Scientist: The target is a DUF6193 family natural product biosynthesis protein from Streptomyces goshikiensis.

Target sequence: MTHSREFPEMERSAGASAGGLAAVAEKWGVVRSLSSDLVDKDLVEAAYADPVLRTLFPIVSHGSLKFSRCTEFPFSDDVPVIFPDLTGFRVVRLERSGNYSGEIASSPRDAVRLVRAGMPVDCPPAISGSSDRLRPLQR

Starting minibinder: MNRDDITIEVEDLLIMILVMNMTERELRRKLEKTLREFRRNFDREQMRFLARAIRDLIRELERRGVPRRLIREVRRFLRELE

Structure prediction before any mutation:
Amino acid sequence: MTHSREFPEMERSAGASAGGLAAVAEKWGVVRSLSSDLVDKDLVEAAYADPVLRTLFPIVSHGSLKFSRCTEFPFSDDVPVIFPDLTGFRVVRLERSGNYSGEIASSPRDAVRLVRAGMPVDCPPAISGSSDRLRPLQR
Amino acid sequence: MNRDDITIEVEDLLIMILVMNMTERELRRKLEKTLREFRRNFDREQMRFLARAIRDLIRELERRGVPRRLIREVRRFLRELE
């Protein structure tokens, strides 16, 4: 699958926030069109339906669904990641200790709820650029 | 795919192994599927970078005390890349 390295360098000079919104919308279009072999379609739609998560930059890897607060690598790592699990989903977050913790969700809706509960406080929409441009947020 | 994508994929493998409580069979199946995807999408230079990243993954799994049976599956995967 082709990733973000294929997108043109449009609108970078016109405005970072405008570029961020366009990049996020484009990436959601790509992710929502992926085959069910690559990611759970109900999960993607549940995440897109959430008004906060839909403003973040979605990334699919190994069937997982990630949400970045920026549109270019290196991506942020402070929003919980949703992995597929035999009984539903596992919502994983990176703790301050450097250890990962995970919780089981039995449905896409529950997975989204767990992501929202584990997100940084006052998480704004994703910005154009890499995580180097992000201010630290309270976890 | 590029090196950034490879880094993301390997970080996800680490997370999955650490928190998913996978059996050897489950890990083997996931790695086999991943190998097919990597072979389809990566050129020779990207595959070399991936192999190096997987060697680093193995050292991290060892440092974290992951069961040897799971590390063995990751070593098998590395041999398939090389």

Colleague: The structures and binding effects here are model predictions, so experiments might show something different.

Scientist: The first step is D4H, in the binder's first helix, where D4 rests against the target's F73. What happens?

Colleague: Predicted affinity is about the same, so the starting design remains the running best. Histidine keeps the contact with F73, while farther along the helix the binder's M20 loses touch with target R90.

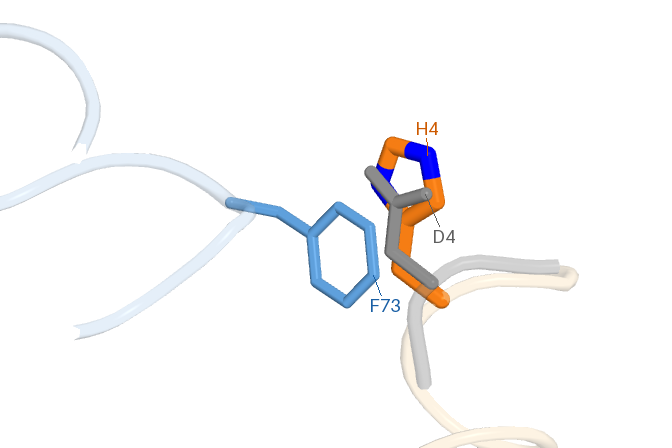
D4H beside target F73, with the old side chain in gray, the new one in orange and target residues in blue. In every panel, a dashed line is a polar contact in that particular model; a bond that most other predictions lack is treated as absent in the text.

Scientist: And D4N, putting an amide next to that same ring?

Colleague: The prediction hardly moves, and D4 stays. Asparagine also meets target F73, and binder M20 again loses target R90. Position 4 seems to have no particular need for a negative charge.

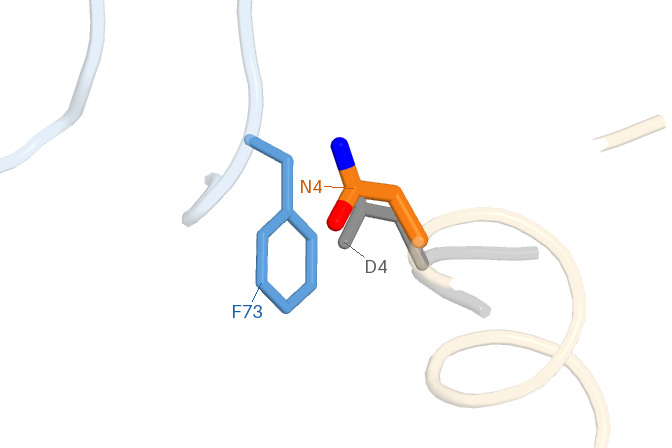
D4N beside target F73.

Scientist: Next is D5E/T7E/M20Y. Binder D5 has no stable partner, T7 touches target F73, and M20 lies against target F83 and R90.

Colleague: This comes out behind in the prediction and is dropped. The binder cannot be placed reliably on the target, so there are no new contacts to interpret, and no single mutation can be blamed.

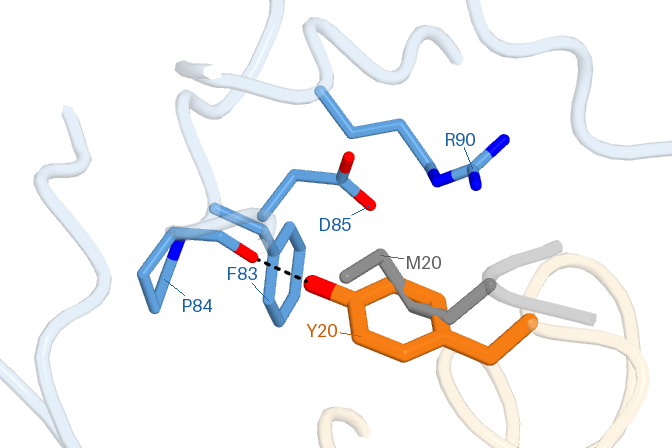
M20Y with target F83, P84, D85 and R90.

Scientist: What about D12E/M20Q/E26H? Binder D12 hydrogen-bonds to target S61 and S64, forms a salt bridge with K66, and touches H62 and F83. M20 meets target F83 and R90, while E26 has no lasting contact.

Colleague: The combination is expected to reduce affinity and is set aside. Its bound position is uncertain. A longer acid at 12 or a polar group at 20 might disturb the fit, but this step cannot separate the three mutations.

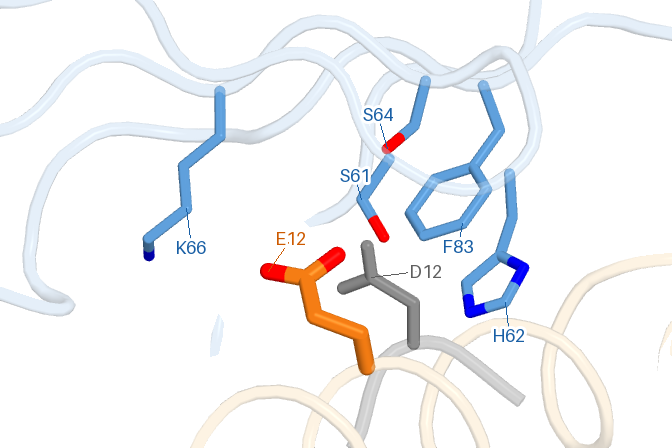
D12E among target S61, H62, S64, K66 and F83.

Scientist: Then D4H/E9M. D4 touches target F73, while E9 lies against target H62 and hydrogen-bonds to both it and S61.

Colleague: The modelled interface improves, making this the running best. H4 contacts F73, and M9 rests on H62 without the hydrogen bonds. Since D4H alone makes little difference, E9M probably supplies the gain. Methionine may cover the histidine ring without the cost of pulling a charged group away from water.

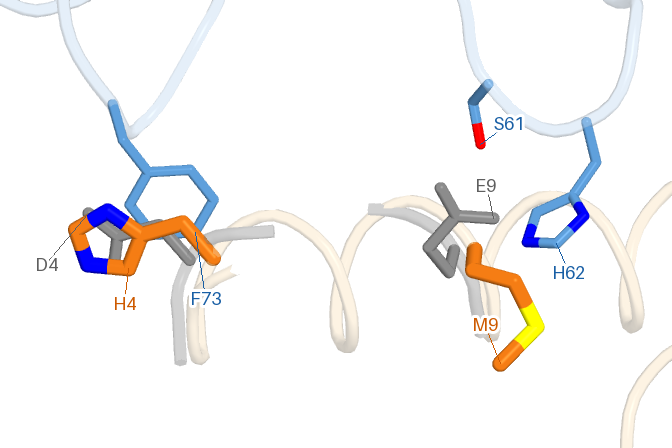
E9M and D4H with target S61, H62 and F73.

Scientist: From there, what does T7D do? The threonine sits against target F73.

Colleague: The modelled interaction gets weaker, so T7 stays. Aspartate still reaches F73, but a carboxylate is probably a poorer neighbor for a phenyl ring than threonine, which offers a methyl group.

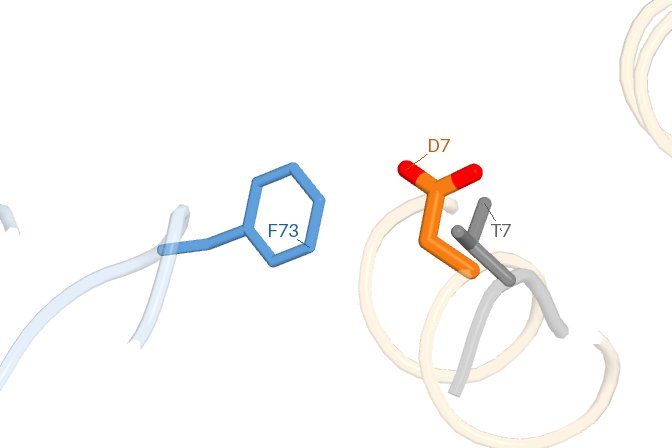
T7D beside target F73.

Scientist: How about I8L? In the running best, I8 leans on target F75.

Colleague: The two are about level in the prediction, and I8 is retained. Leucine contacts F75 too, suggesting that either branched hydrocarbon can cover this ring.

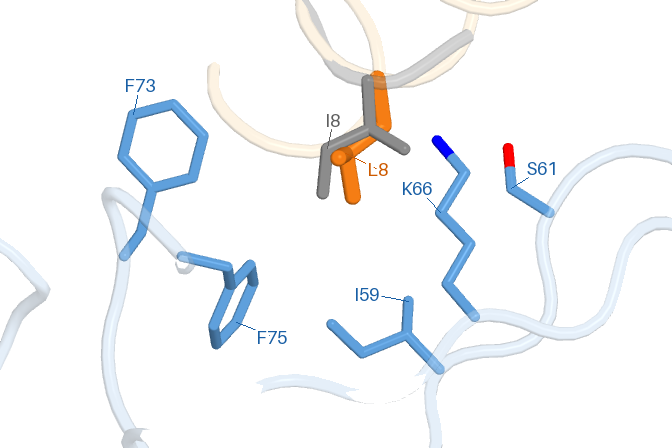
I8L with target I59, S61, K66, F73 and F75.

Scientist: Now M20F/E37D. M20 contacts target F83 and R90, and E37, in the binder's second helix, only grazes target H62.

Colleague: This pair is expected to enhance affinity, and both mutations carry forward. F20 lies against F83 and R90, while D37 has no stable contact. A flat, nonpolar ring could suit both the neighboring phenyl ring and the long arginine side chain. That makes F20 a plausible contributor, though its effect is not separated from that of E37D.

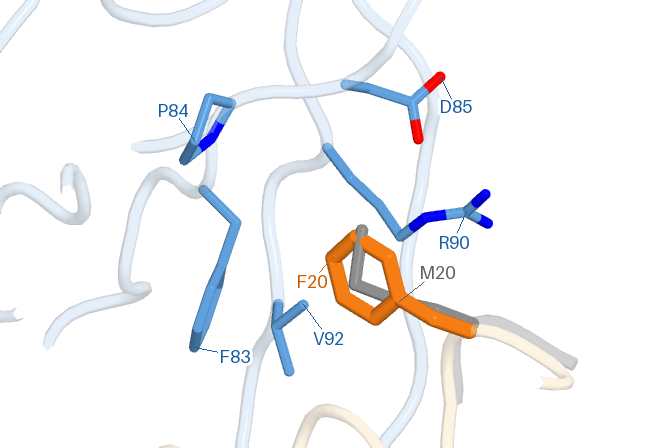
M20F with target F83, P84, D85, R90 and V92.

Scientist: What follows from H4D/T7I/R69S? Binder H4 and T7 both touch target F73, and R69, in the fourth helix, has no regular partner on the target.

Colleague: Expected affinity is essentially unchanged, so none is adopted. D4 and I7 both contact F73, and S69 stays unengaged. The similar contacts fit the similar outcome, although opposing effects could be cancelling.

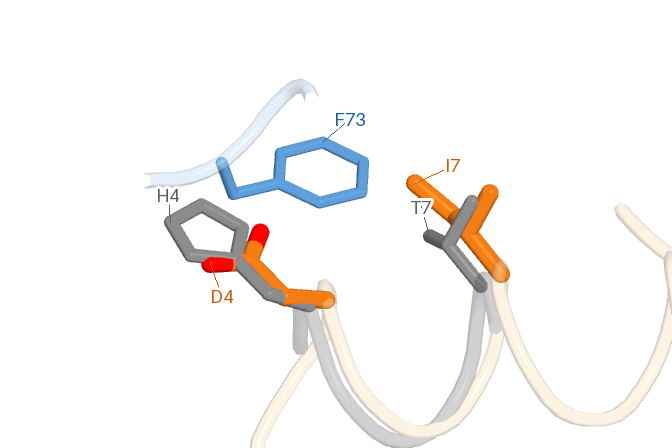
H4D and T7I around target F73.

Scientist: Take H4N/D12E/F20W. H4 touches target F73, D12 bonds to target S61, S64 and K66 and touches F83, and F20 meets target F83 and R90.

Colleague: It is roughly a tie in the prediction, and the running best stands. N4 keeps F73. E12 keeps both serines and F83 but loses the K66 salt bridge. W20 retains F83 and R90, reaches target V92 and hydrogen-bonds to target D85. Gains at 20 might offset a loss at 12, or each change might simply be tolerated.

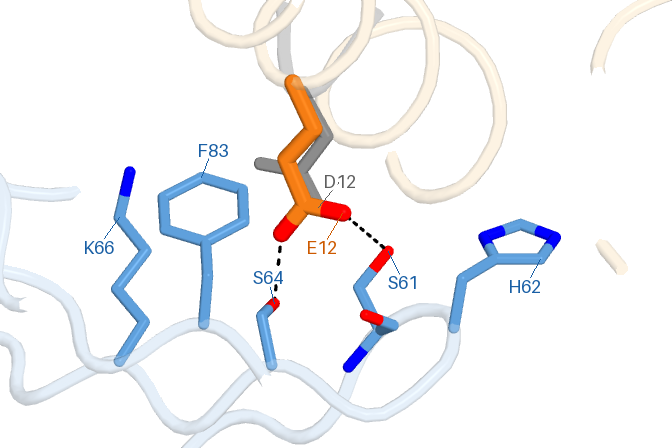
D12E with target S61, H62, S64, K66 and F83.

Scientist: And F20H alone, changing the ring that lies against target F83 and R90?

Colleague: The modelled interface deteriorates sharply, so F20 stays. There is no dependable bound arrangement to inspect. Histidine is smaller and more polar than phenylalanine, so I infer that this site needs hydrophobic bulk and that being aromatic is not enough.

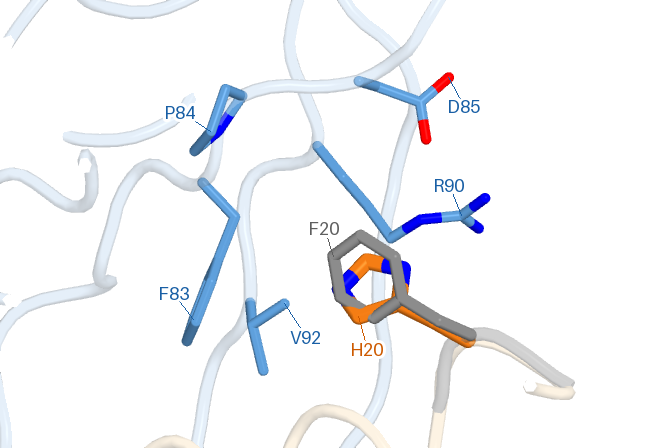
F20H laid onto the earlier design's pose, with target F83, P84, D85, R90 and V92.

Scientist: What about D12Y? The aspartate holds target S61, S64 and K66 through polar interactions and also touches F83.

Colleague: That is expected to reduce affinity greatly, and it is discarded. Tyrosine lies against target H62 and F83, but the serine hydrogen bonds and the salt bridge from position 12 are gone. Binder E11 pairs with K66 instead, apparently without making up the loss. A bulky ring seems a poor substitute for a compact carboxylate in this polar cluster.

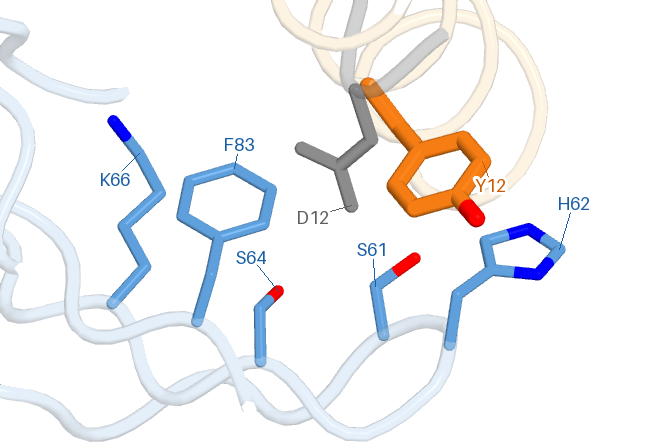
D12Y among target S61, H62, S64, K66 and F83.

Scientist: In the second helix, binder K30 rests against target H62. What does K30T do?

Colleague: Modelled binding barely changes, and K30 remains. The shorter threonine makes no lasting contact with the target, so the lysine's contact probably contributes little.

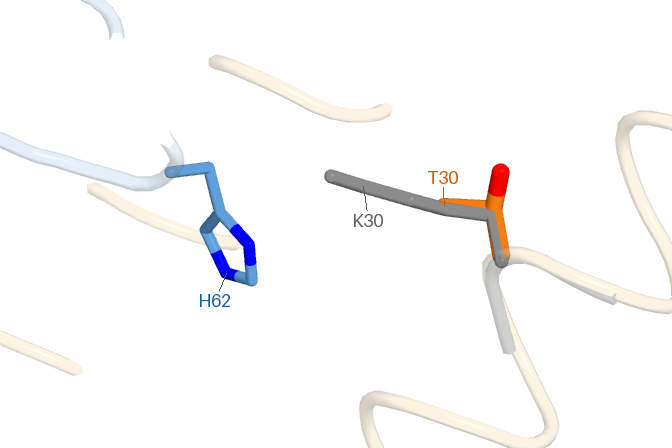
K30T near target H62.

Scientist: One turn along that helix is T34F. In the running best, T34 just brushes target H62.

Colleague: This comes out ahead in the prediction and becomes the running best. F34 now settles against H62. Its larger side chain probably spans a gap that threonine leaves open, joining binder M9 in covering the histidine.

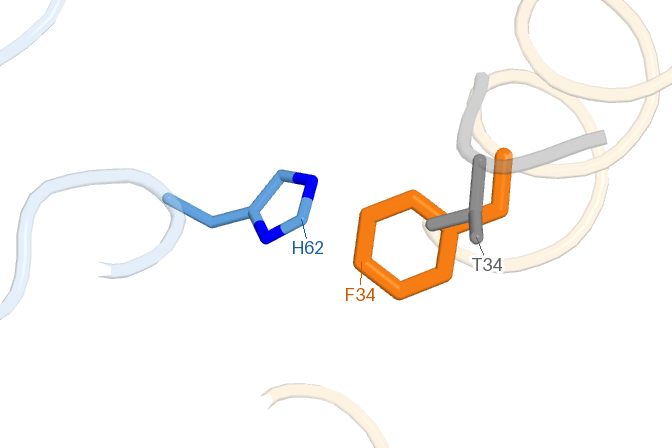
T34F beside target H62.

Scientist: Next, M1K/M9L/D12M. Binder M1 skims target H62, M9 rests on it, and D12 has its bonds to target S61, S64 and K66, plus the F83 contact.

Colleague: The modelled interaction weakens, and the set is dropped. K1 has no stable contact, L9 keeps H62, and M12 touches target V81 and F83 without the polar bonds. Binder I8 also loses a contact with K66. Losing the carboxylate is a likely cause, in line with D12Y, but the other mutations may share responsibility.

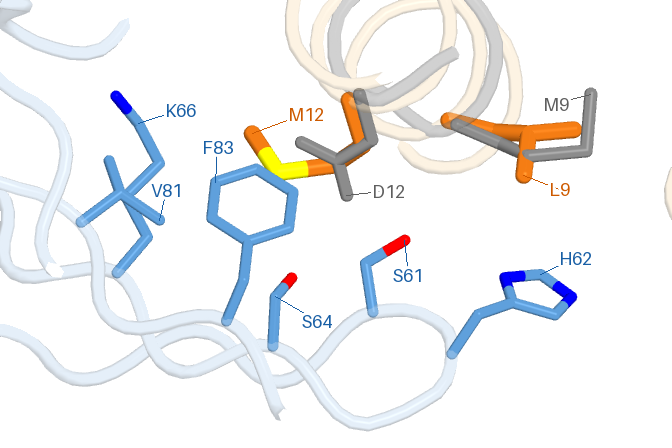
D12M and M9L with target S61, H62, S64, K66, V81 and F83.

Scientist: How does T7I/E11I/D37E fare? T7 touches target F73, while neither E11 nor D37 consistently meets the target.

Colleague: The modelled interaction gets stronger, and all three enter the running best. I7 lies against F73, I11 has no stable contact, and the restored E37 hydrogen-bonds to target H62. Glutamate's extra reach may help, as may a nonpolar neighbor for F73. Still, T7I also appears in an earlier combination with no net effect, and no mutation here can take sole credit.

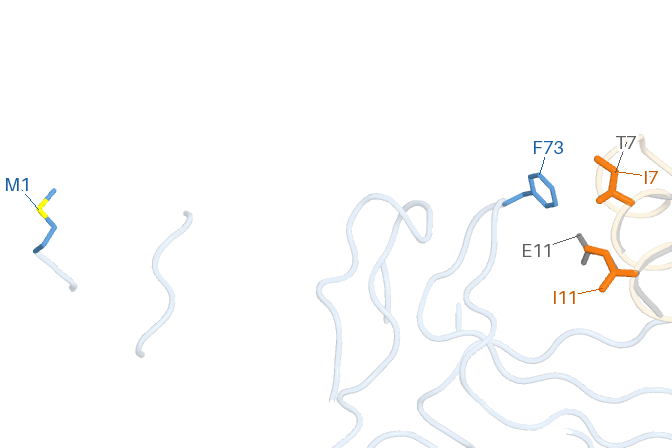
T7I and E11I with the target's M1 and F73.

Scientist: Consider D12V/F20D. D12 bonds to target S61, S64 and K66, F20 meets target R90, and both touch target F83.

Colleague: It falls far behind in the prediction and is not kept. The binder has no trustworthy placement. Valine cannot make aspartate's side-chain bonds, and aspartate lacks phenylalanine's nonpolar surface, so both sites may suffer.

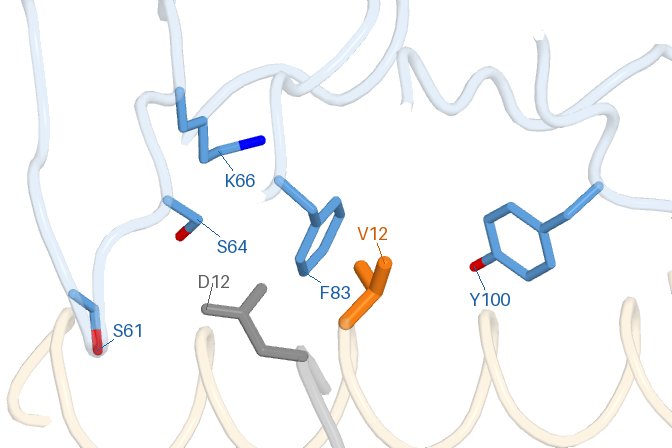
D12V with target S61, S64, K66, F83 and Y100.

Scientist: What of A53Q, in the binder's third helix? The alanine has no regular contact with the target.

Colleague: Predicted affinity holds about steady, and A53 stays. Glutamine finds no partner either, which probably explains why the change matters so little.

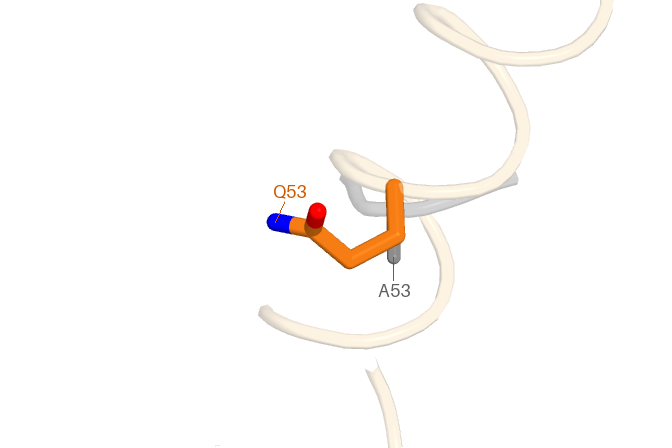
A53Q, with no target residue close enough to be drawn.

Scientist: And F20E/E37Q? F20 lies against target F83 and R90, and E37 hydrogen-bonds to target H62.

Colleague: A large drop in affinity is expected, so the running best is unchanged. The bound arrangement is too uncertain to assign contacts. An acid might look like a partner for R90, but the result fits the need for hydrophobic bulk suggested by F20H. A contribution from E37Q cannot be excluded.

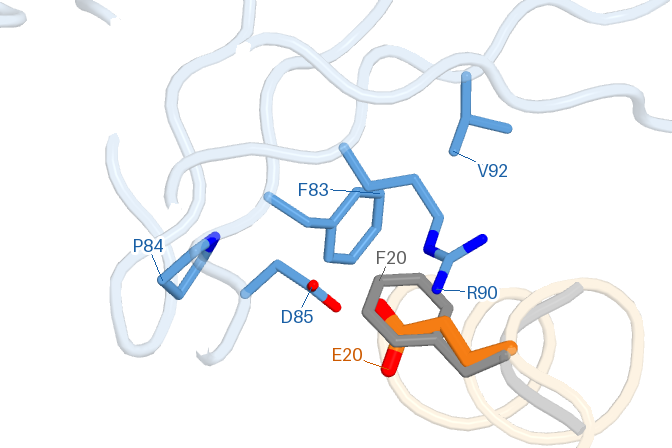
F20E laid onto the earlier design's pose, with target F83, P84, D85, R90 and V92.

Scientist: Which design is best overall?

Colleague: The one carrying D4H/T7I/E9M/E11I/M20F/T34F, with position 37 back at its original glutamate. It comes out far ahead of the start in the prediction, and its interface is modelled with confidence.

Its sequence is: MNRHDIIIMVIDLLIMILVFNMTERELRRKLEKFLREFRRNFDREQMRFLARAIRDLIRELERRGVPRRLIREVRRFLRELE

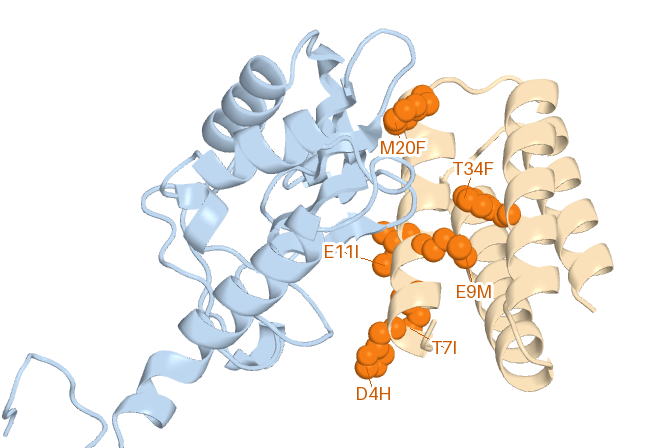
The whole final complex, with the target in pale blue, the binder in pale orange and side chains that differ from the start as orange spheres.

Scientist: So what does this target want from a binder?

Colleague: The predictions favor a largely hydrophobic helix face with an acid in its middle. That acid is binder D12, which bonds to target S61, S64 and K66. Glutamate is tolerated there in one combination, but every variant lacking an acid at 12 falls behind.

At binder position 20, they favor a large hydrophobic side chain against target F83 and R90. Phenylalanine is the one retained, and methionine and tryptophan also make those contacts. Histidine is strongly disfavored. Variants with aspartate, glutamate, glutamine or tyrosine there also lose ground, though always alongside other mutations.

Around target H62, the preferred arrangement is nonpolar cover from binder M9 and F34, with a hydrogen bond from E37. Binder I7 and I8 cover target F73 and F75. An acid at 7 is best avoided, whereas 8 accepts leucine and 4 accepts aspartate, asparagine or histidine. The changes at 30 and 53 matter little.

Binder I15, M16, L18 and V19 complete the modelled face over target F83, V92 and Y100, and binder R64 hydrogen-bonds to the backbone of target G98. These positions are never varied, so the case for keeping them rests on their predicted contacts alone.